# Mutating an antibody Fv against an excisionase family protein

The target was an excisionase family DNA binding domain-containing protein: MVEPYKPIYTVKEAAGVLRVNPTKVYELINTKKLPSLLLGQRKIRGSDLERFIMTYPVAEIEEGGTSQ

The starting Fv, numbered sequentially along each chain: VH: QVQLVESGGGVVRPGRSLRLSCAASGFTLSKVNMNWVRQAPGKGLEWVAYITNLLGRKYYRDSVKGRFTISRDDSKNTLYLQMNSLRTEDTAVYYCARVRFKEKDPSHPLPLMDVWGLGTTVTVSS VL: DIVMTQSPLSLSVTPGEPASISCRSSQSLLDSFGRTYLDWYLQKPGHSPQLLIYLASNRASGVPDRFSGSGSGTEYTLKISRVEAEDVGVYYCMQMFGPPFTFGQGTKLEIK

Predicted structure:
């Protein structure tokens, strides 16, 4: 079914899941596309990471007349 | 215009297979997320399966997991639902639906299931 | 699984009068950014569903402003300020907070 997730990820671990380098994860956090926690270090909830994968905005496309 | 058209429905006996197609026009299917949703005769809407653009993750309702497979063919701009080991309770109209994100606020992507197909009917009877 | 419960399941309204439909979720649909993953759909007789309201309160393109959505957490409301004949059909709330995605039972709206 879906891949299991941990309750909490480091930025490096989240980058591995998303198949990007950690700089991209920090960018997503800083532009408020990916929620994060500050627990000494920057951490990401597993549920937030899964929801990000399910709703990633880069999939947005331009349509002929149905976009706002 | 943006449109989704399902096909491949029919009447089959339990245990058989069908493959549903959902042809997309007016947008690029591989850049959005997609749902299959079904509706049994006289009943409400029921979610079936979902495929993400990012990482191609696939999600299924428990009652179809292991029997149904969602997939897409980017070169044909077409979404599929392969339905194996069909049961009478799978009888329904099947809709595909697009899930896109509104970019009006980049810090708050807004998922919306804004375009639905016309539906294709699957009848599983002995 | 998140259970979505609609009330009422059937509604008969005099044209021009308001209508209100409730939807309750078995758990919060709020994410860490405060977004609420609750949508409303209308299925007119003989038609496929159409999106009315997304993320609890946003009207979809082309939806008249007599439709409004409100609520957060676990309780949501769809309101029609003045019902018209074209509004007949079955209204569904749906959550996309997490899989499995789930719909309410539907609310059938009829004209008296």
């Amino acid at each position: 079914m879906v891949e299991p997730y941990k309750p909490i990820y480091t930025v490096k671990e989240a980058a591995g899941v998303l198949r990007v380098n950690p700089t991209k994860v920090y960018e997503l956090i800083n532009t408020k596309k990916l929620p994060s926690l500050l627990l000494g270090q920057r951490k990401i909830r597993g549920s937030d990471l899964e929801r990000f994968i399910m709703t990633y905005p880069v999939a947005e496309i331009e349509e002929g007349g149905t976009s706002q | 215009q943006v449109q989704l058209v399902e096909s491949g429905g029919g009447v089959v006996r339990p245990g058989r297979s069908l493959r549903l197609s959902c042809a997309a026009s007016g947008f690029t299917l591989s850049k959005v997320n997609m749902n299959w949703v079904r509706q049994a005769p006289g009943k409400g809407l029921e979610w079936v399966a979902y495929i993400t653009n990012l990482l191609g993750r696939k999600y299924y309702r428990d009652s179809v997991k292991g029997r149904f497979t969602i997939s897409r063919d980017d070169s044909k701009n077409t979404l599929y639902l392969q339905m194996n080991s069909l049961r009478t309770e799978d009888t329904a109209v099947y809709y595909c639906a697009r899930v896109r994100f509104k970019e009006k606020d980049p810090s708050h992507p807004l998922p919306l299931m804004d375009v639905w197909g016309l539906g294709t009917t699957v009848t599983v009877s002995s | 699984d998140i259970v979505m419960t609609q009330s009422p399941l059937s509604l008969s309204v005099t044209p021009g009068e308001p209508a209100s439909i409730s939807c309750r979720s078995s758990q919060s649909l709020l994410d860490s950014f405060g977004r609420t993953y609750l949508d409303w759909y209308l299925q007119k007789p003989g038609h496929s569903p159409q999106l009315l309201i997304y993320l609890a309160s946003n009207r979809a393109s082309g939806v008249p402003d007599r439709f409004s959505g409100s609520g957060s957490g676990t309780e949501y409301t769809l309101k029609i300020s003045r019902v018209e004949a074209e509004d007949v059909g079955v209204y569904y709330c749906m959550q996309m907070f997490g899989p499995p995605f789930t719909f309410g039972q539907g609310t059938k709206l009829e004209i008296k």

All structures and outcomes here came from comparing computed models of the complex, and none was measured.

## Around heavy-chain CDR-H2

The first variant combined heavy-chain L54F and R100N. Leu54 lay against target Phe52 and Ile53, while Arg100 had no consistent contact. The predicted binding improved, and this became the incumbent, the design on which further mutations were made. Phe54 kept both partners and added target Leu18 and Tyr56, the Fv shifted, and Asn100 stayed out of contact. The ring plausibly covered more of this hydrophobic patch, though neither mutation was tested alone.

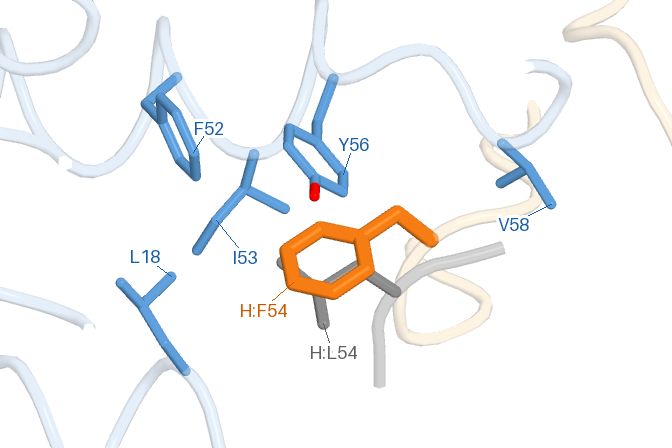
Heavy-chain L54F, with the old side chain gray, the new one orange, and target Leu18, Phe52, Ile53 and Tyr56 blue. Only one of the repeated predictions is pictured each time, with dashes for its possible hydrogen bonds; only those that persist from model to model count as bonds in the text.

Next came heavy-chain L55D with light-chain F33Y. Leu55 touched target Arg19 and Ile53, and Phe33 lay along target Lys32 to Pro35. Introducing the pair was predicted to lower binding sharply. No reliable arrangement of the complex emerged, so contacts could not explain the loss. Both mutations added polarity, which can be costly to bury.

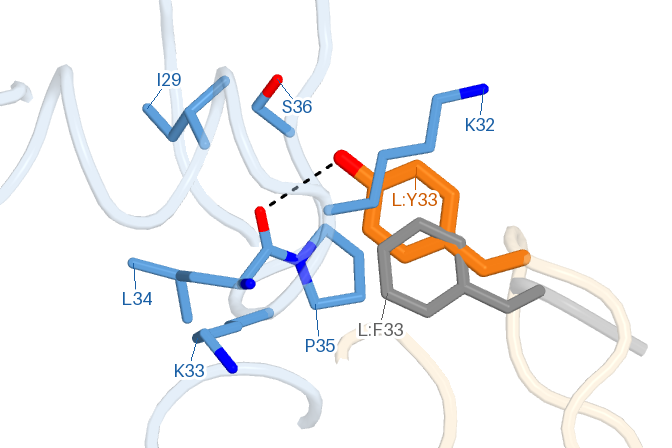
Light-chain F33Y beside target Lys32, Lys33, Leu34 and Pro35.

Heavy-chain L55H changed only the leucine touching target Arg19 and Ile53. According to the prediction, it made the Fv worse at holding the target. His55 hydrogen-bonded to target Arg19 and the Leu18 backbone but left Ile53, and heavy-chain His108 lost a bond to the target Lys32 backbone. The new polar contacts apparently did not repay those losses.

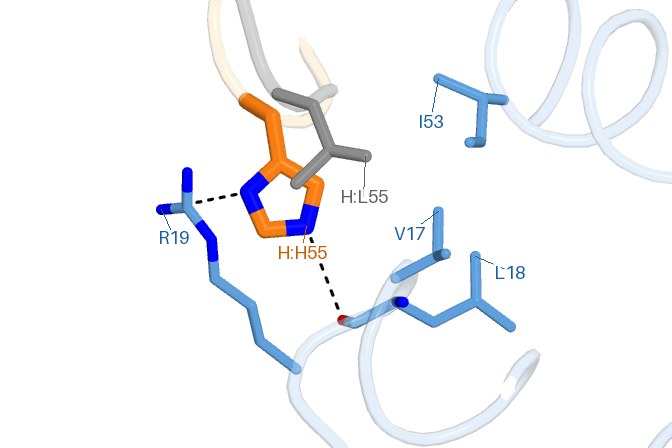
Heavy-chain L55H with target Leu18, Arg19 and Ile53.

Heavy-chain T52I and L55I altered the same leucine along with Thr52, which rested on target Met54. In this variant, the modelled hold on the target was weaker. Ile52 added target Ile53, while Ile55 kept Ile53 but lost Arg19. The Fv moved, and heavy-chain Phe54 lost target Tyr56, suggesting that shape mattered here as well as hydrophobicity.

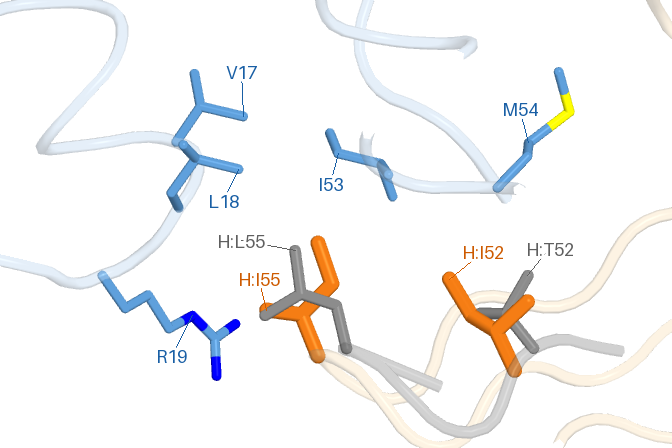
Heavy-chain T52I and L55I near target Arg19, Ile53 and Met54.

Heavy-chain T52M replaced just the threonine beside target Met54. It left the Fv predicted to bind less tightly. Met52 touched target Ile53 as well as Met54, but the Fv shifted and heavy-chain Asn33 lost its hydrogen bond to the Met54 backbone. Both larger residues tried here came with a shift, so room was probably limited.

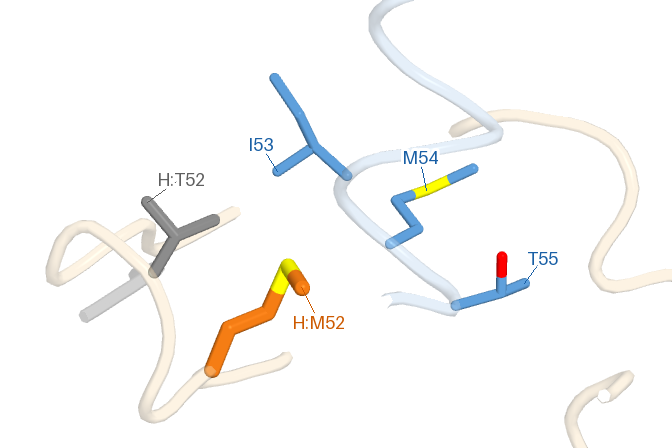
Heavy-chain T52M against target Ile53, Met54 and Thr55.

## Heavy-chain CDR-H3

Heavy-chain E103K and P109I came together. Glu103 had no regular partner, and Pro109 only grazed target Thr55. With this pair, computed binding improved, and the variant became the incumbent. Lys103 formed a salt bridge with target Glu60, and Ile109 met Tyr56, Pro57 and Glu60. Heavy-chain Asn53 also bonded to the target Val58 backbone, while heavy-chain Phe54 traded Tyr56 for Val58 and Ile61. Wider coverage of this stretch likely helped.

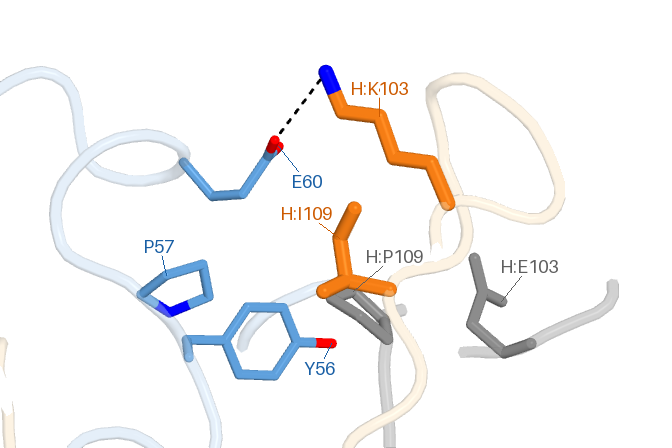
Heavy-chain E103K and P109I with target Tyr56, Pro57 and Glu60.

Heavy-chain I109P kept Lys103 but reverted the isoleucine lying on target Tyr56, Pro57 and Glu60. The predicted binding weakened relative to the incumbent. Proline reached only target Pro57, and the bond from heavy-chain Asn53 to target Val58 disappeared. This isolated a contribution from Ile109, probably through its longer reach.

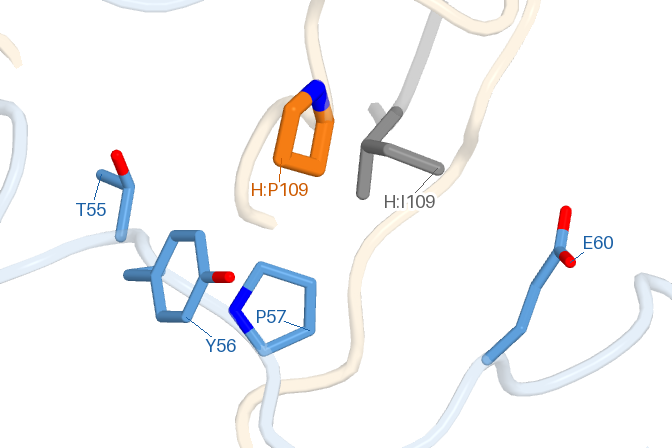
Heavy-chain I109P beside target Tyr56, Pro57 and Glu60.

Heavy-chain F101P replaced a ring spanning target Thr55, Tyr56 and Pro57. Introducing it was expected to lower binding greatly. Pro101 merely brushed target Val58 and Ile61, and the Fv moved, breaking CDR-H2's contacts with those residues. Both the missing ring and proline's constrained backbone may have contributed.

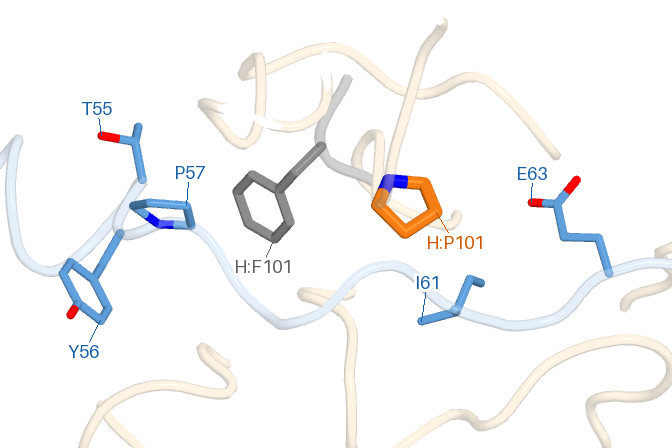
Heavy-chain F101P with target Thr55, Tyr56, Pro57 and Ile61.

## The light-chain loops

Light-chain D31P changed a CDR-L1 aspartate in marginal contact with target Arg51. According to the prediction, it made the Fv far worse at holding the target. Pro31 touched Arg51 just as lightly, so direct contacts did not explain this. The Fv shifted and lost several CDR-H2 contacts, perhaps because proline distorted CDR-L1.

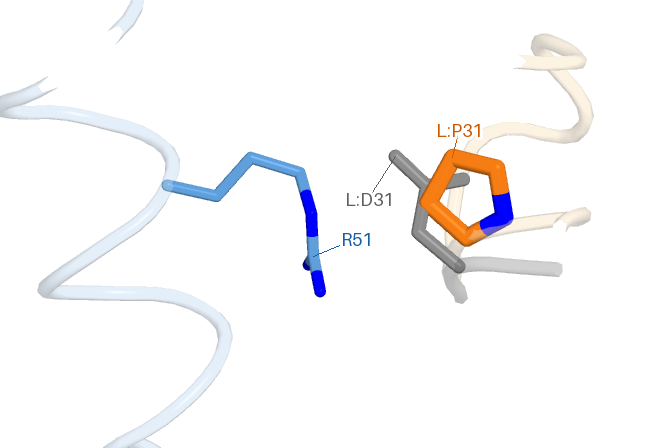
Light-chain D31P near target Arg51.

Light-chain R35N and G98L followed. Arg35 hydrogen-bonded to target Tyr56, and Gly98 skimmed target Met54. In this variant, the modelled hold was much weaker. Asn35 had no lasting contact, Leu98 only grazed target Ser47 and Arg51, and in the repositioned Fv heavy-chain Phe101 lost target Tyr56 and Pro57. Either the shortened side chain or the bulk replacing glycine could have been responsible.

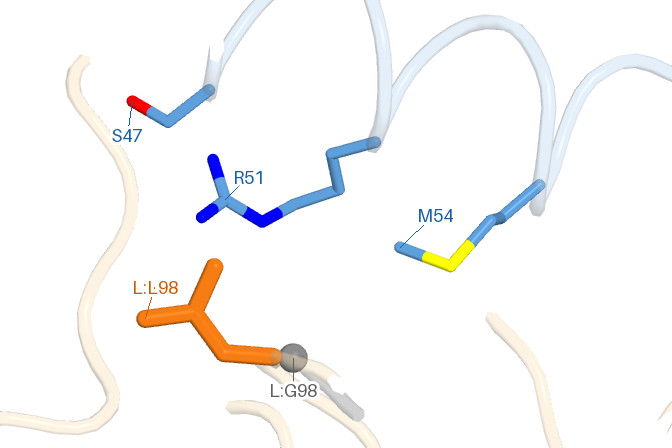
Light-chain G98L with target Ser47, Arg51 and Met54.

## The hydrophobic patch and its surroundings

Heavy-chain F54I replaced the ring touching target Leu18, Phe52, Ile53, Val58 and Ile61. It left the Fv predicted to bind far more tightly, and was carried forward in a new incumbent. Ile54 gave up Leu18, kept the rest and added target Tyr56 and Pro57. Heavy-chain Asn53 gained a bond to the target Tyr56 backbone, and heavy-chain Lys31 a salt bridge to target Glu62. The compact, β-branched side chain may have let the surfaces fit more closely.

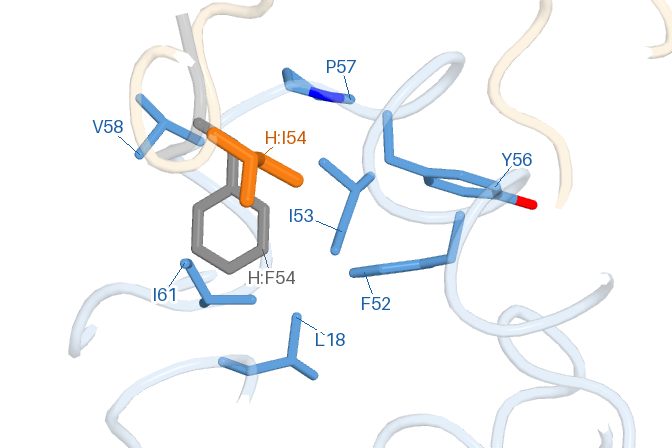
Heavy-chain F54I among target Phe52, Ile53, Tyr56, Pro57, Val58 and Ile61.

Heavy-chain S107Y was paired with light-chain P99I. Ser107 lightly touched target Thr31 and Lys33, and Pro99 sat against target Met54. With these mutations, computed binding was essentially unaffected, so the incumbent stayed. Tyr107 leaned on target Thr31 and Ile99 retained Met54, suggesting that the extra bulk fitted but added little.

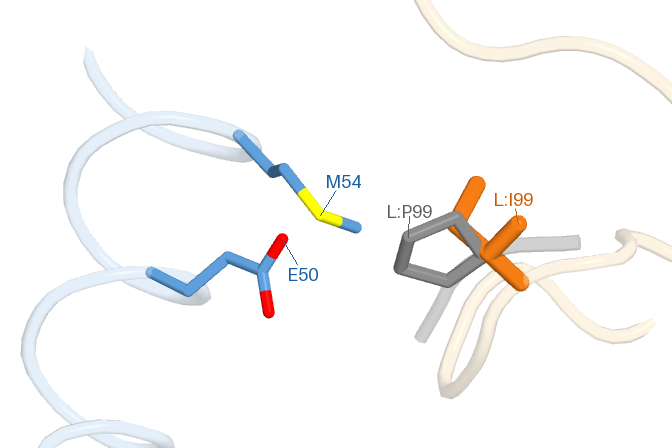
Light-chain P99I beside target Glu50 and Met54.

Heavy-chain F101I exchanged the ring over target Thr55, Tyr56 and Pro57 for an aliphatic side chain. The predicted binding fell far below the incumbent's. Ile101 held only Pro57, and the links from heavy-chain Lys31 to target Glu62 and heavy-chain Asn53 to target Tyr56 vanished. Together with F101P, this suggested that the site needed the ring's broad face.

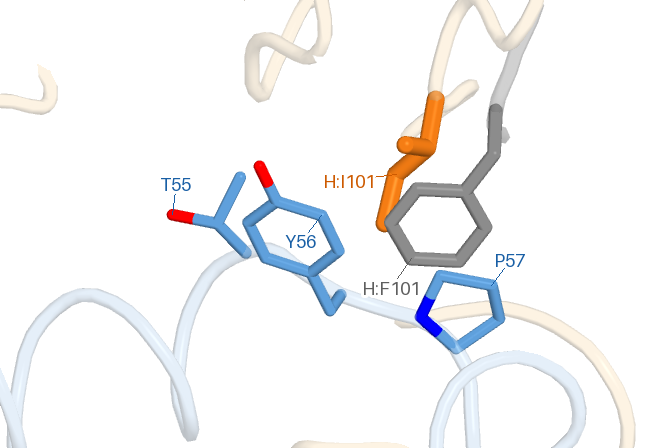
Heavy-chain F101I against target Thr55, Tyr56 and Pro57.

Heavy-chain I54L and L110E came next. Ile54 contacted target Phe52, Ile53, Tyr56, Pro57, Val58 and Ile61, whereas Leu110 had no stable partner. Introducing both was predicted to lower binding. Leu54 missed Tyr56 and Pro57, Glu110 found no partner, and the salt bridge to target Glu62 was lost. Leucine's different branching was a plausible cause, though the added charge could also have mattered.

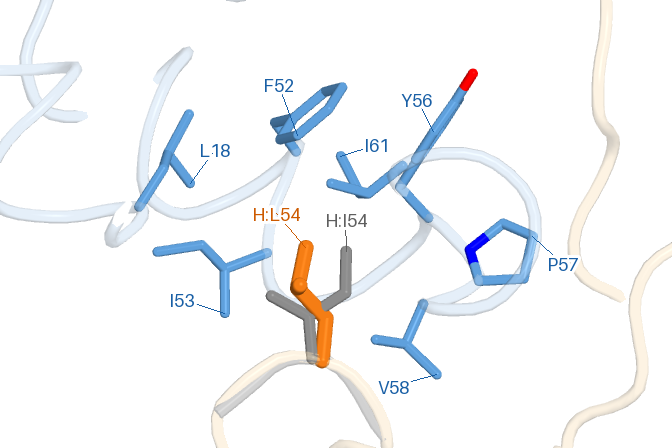
Heavy-chain I54L with target Phe52, Ile53, Tyr56 and Pro57.

Heavy-chain Y59H changed a tyrosine resting on target Glu50 and Met54. According to the prediction, the Fv was about as good at holding the target, and the incumbent was retained. His59 made only faint contact with both residues, so close packing there seemed dispensable.

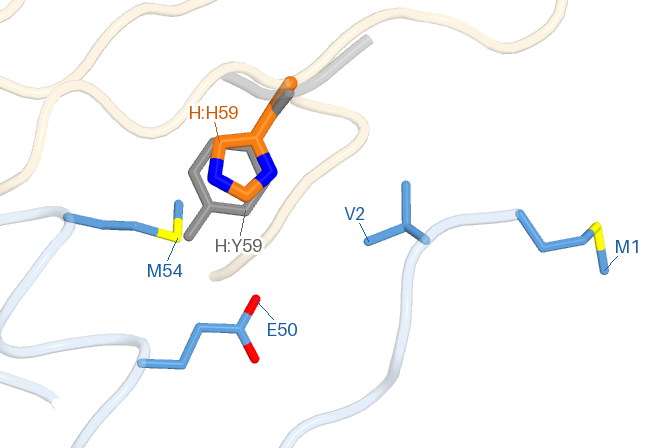
Heavy-chain Y59H near target Glu50 and Met54.

Heavy-chain S107G accompanied light-chain Y37N. Ser107 skimmed target Thr31 and Lys33, while Tyr37 lay against target Arg51 and Thr55. In this variant, the modelled hold was far weaker. The Gly107 backbone hydrogen-bonded to target Tyr56, but Asn37 kept neither of the tyrosine's contacts. Losing that ring was the likelier cause, although glycine might also have loosened CDR-H3.

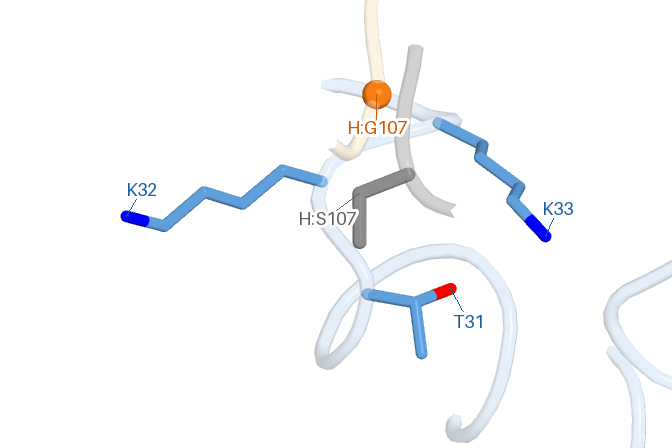
Heavy-chain S107G beside target Thr31, Lys32 and Lys33.

Heavy-chain I54L then appeared with light-chain L30Q. Ile54 sat in the target patch that included Tyr56 and Pro57, and Leu30 had no persistent contact. The pair left the Fv predicted to bind less tightly. Leu54 again missed those two residues, Gln30 stayed out of contact, and the links to target Glu62 and the Tyr56 backbone were lost. A similar result with a different companion mutation pointed to I54L, without isolating it.

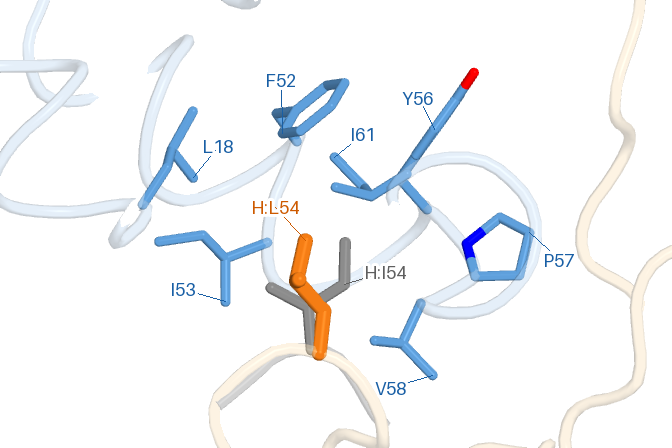
Heavy-chain I54L among target Tyr56, Pro57, Val58 and Ile61.

## The whole interface

The best design was the incumbent produced by F54I, with predicted binding far better than at the start. It differed from the starting Fv by heavy-chain L54I, R100N, E103K and P109I.

Its sequence: VH: QVQLVESGGGVVRPGRSLRLSCAASGFTLSKVNMNWVRQAPGKGLEWVAYITNILGRKYYRDSVKGRFTISRDDSKNTLYLQMNSLRTEDTAVYYCARVNFKKKDPSHILPLMDVWGLGTTVTVSS VL: DIVMTQSPLSLSVTPGEPASISCRSSQSLLDSFGRTYLDWYLQKPGHSPQLLIYLASNRASGVPDRFSGSGSGTEYTLKISRVEAEDVGVYYCMQMFGPPFTFGQGTKLEIK

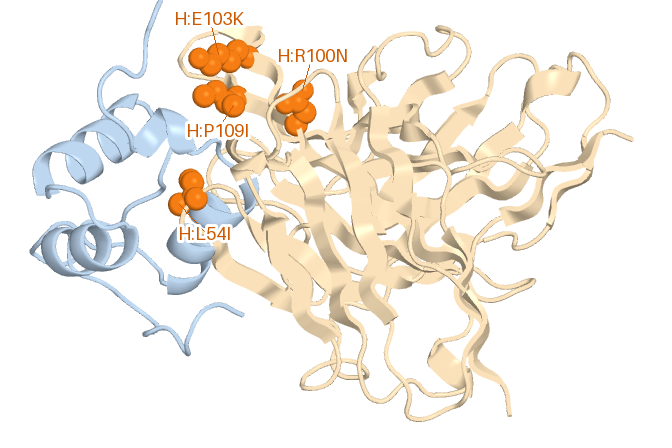
The final complex, with the target pale blue, the Fv pale orange and side chains that differ from the start as orange spheres.

The predictions favored closely fitted hydrophobic side chains along target Phe52 to Ile61: isoleucine at heavy-chain 54 and 109, and phenylalanine at heavy-chain 101. Heavy-chain Asn33, Tyr50 and Asn53 supported them with hydrogen bonds to the target backbone, and heavy-chain Lys31 paired with target Glu62. The separate value of R100N and E103K remained unknown.

The models also favored keeping a small threonine at heavy-chain 52, leucine at heavy-chain 55 and, on evidence from paired mutations, light-chain Phe33, Arg35 and Tyr37. Heavy-chain 59 and 107 and light-chain 99 tolerated some change without a gain. The changes they argued against were bulk at heavy-chain 52, polar residues at heavy-chain 55, loss of the ring at heavy-chain 101, and proline at light-chain 31 or heavy-chain 109.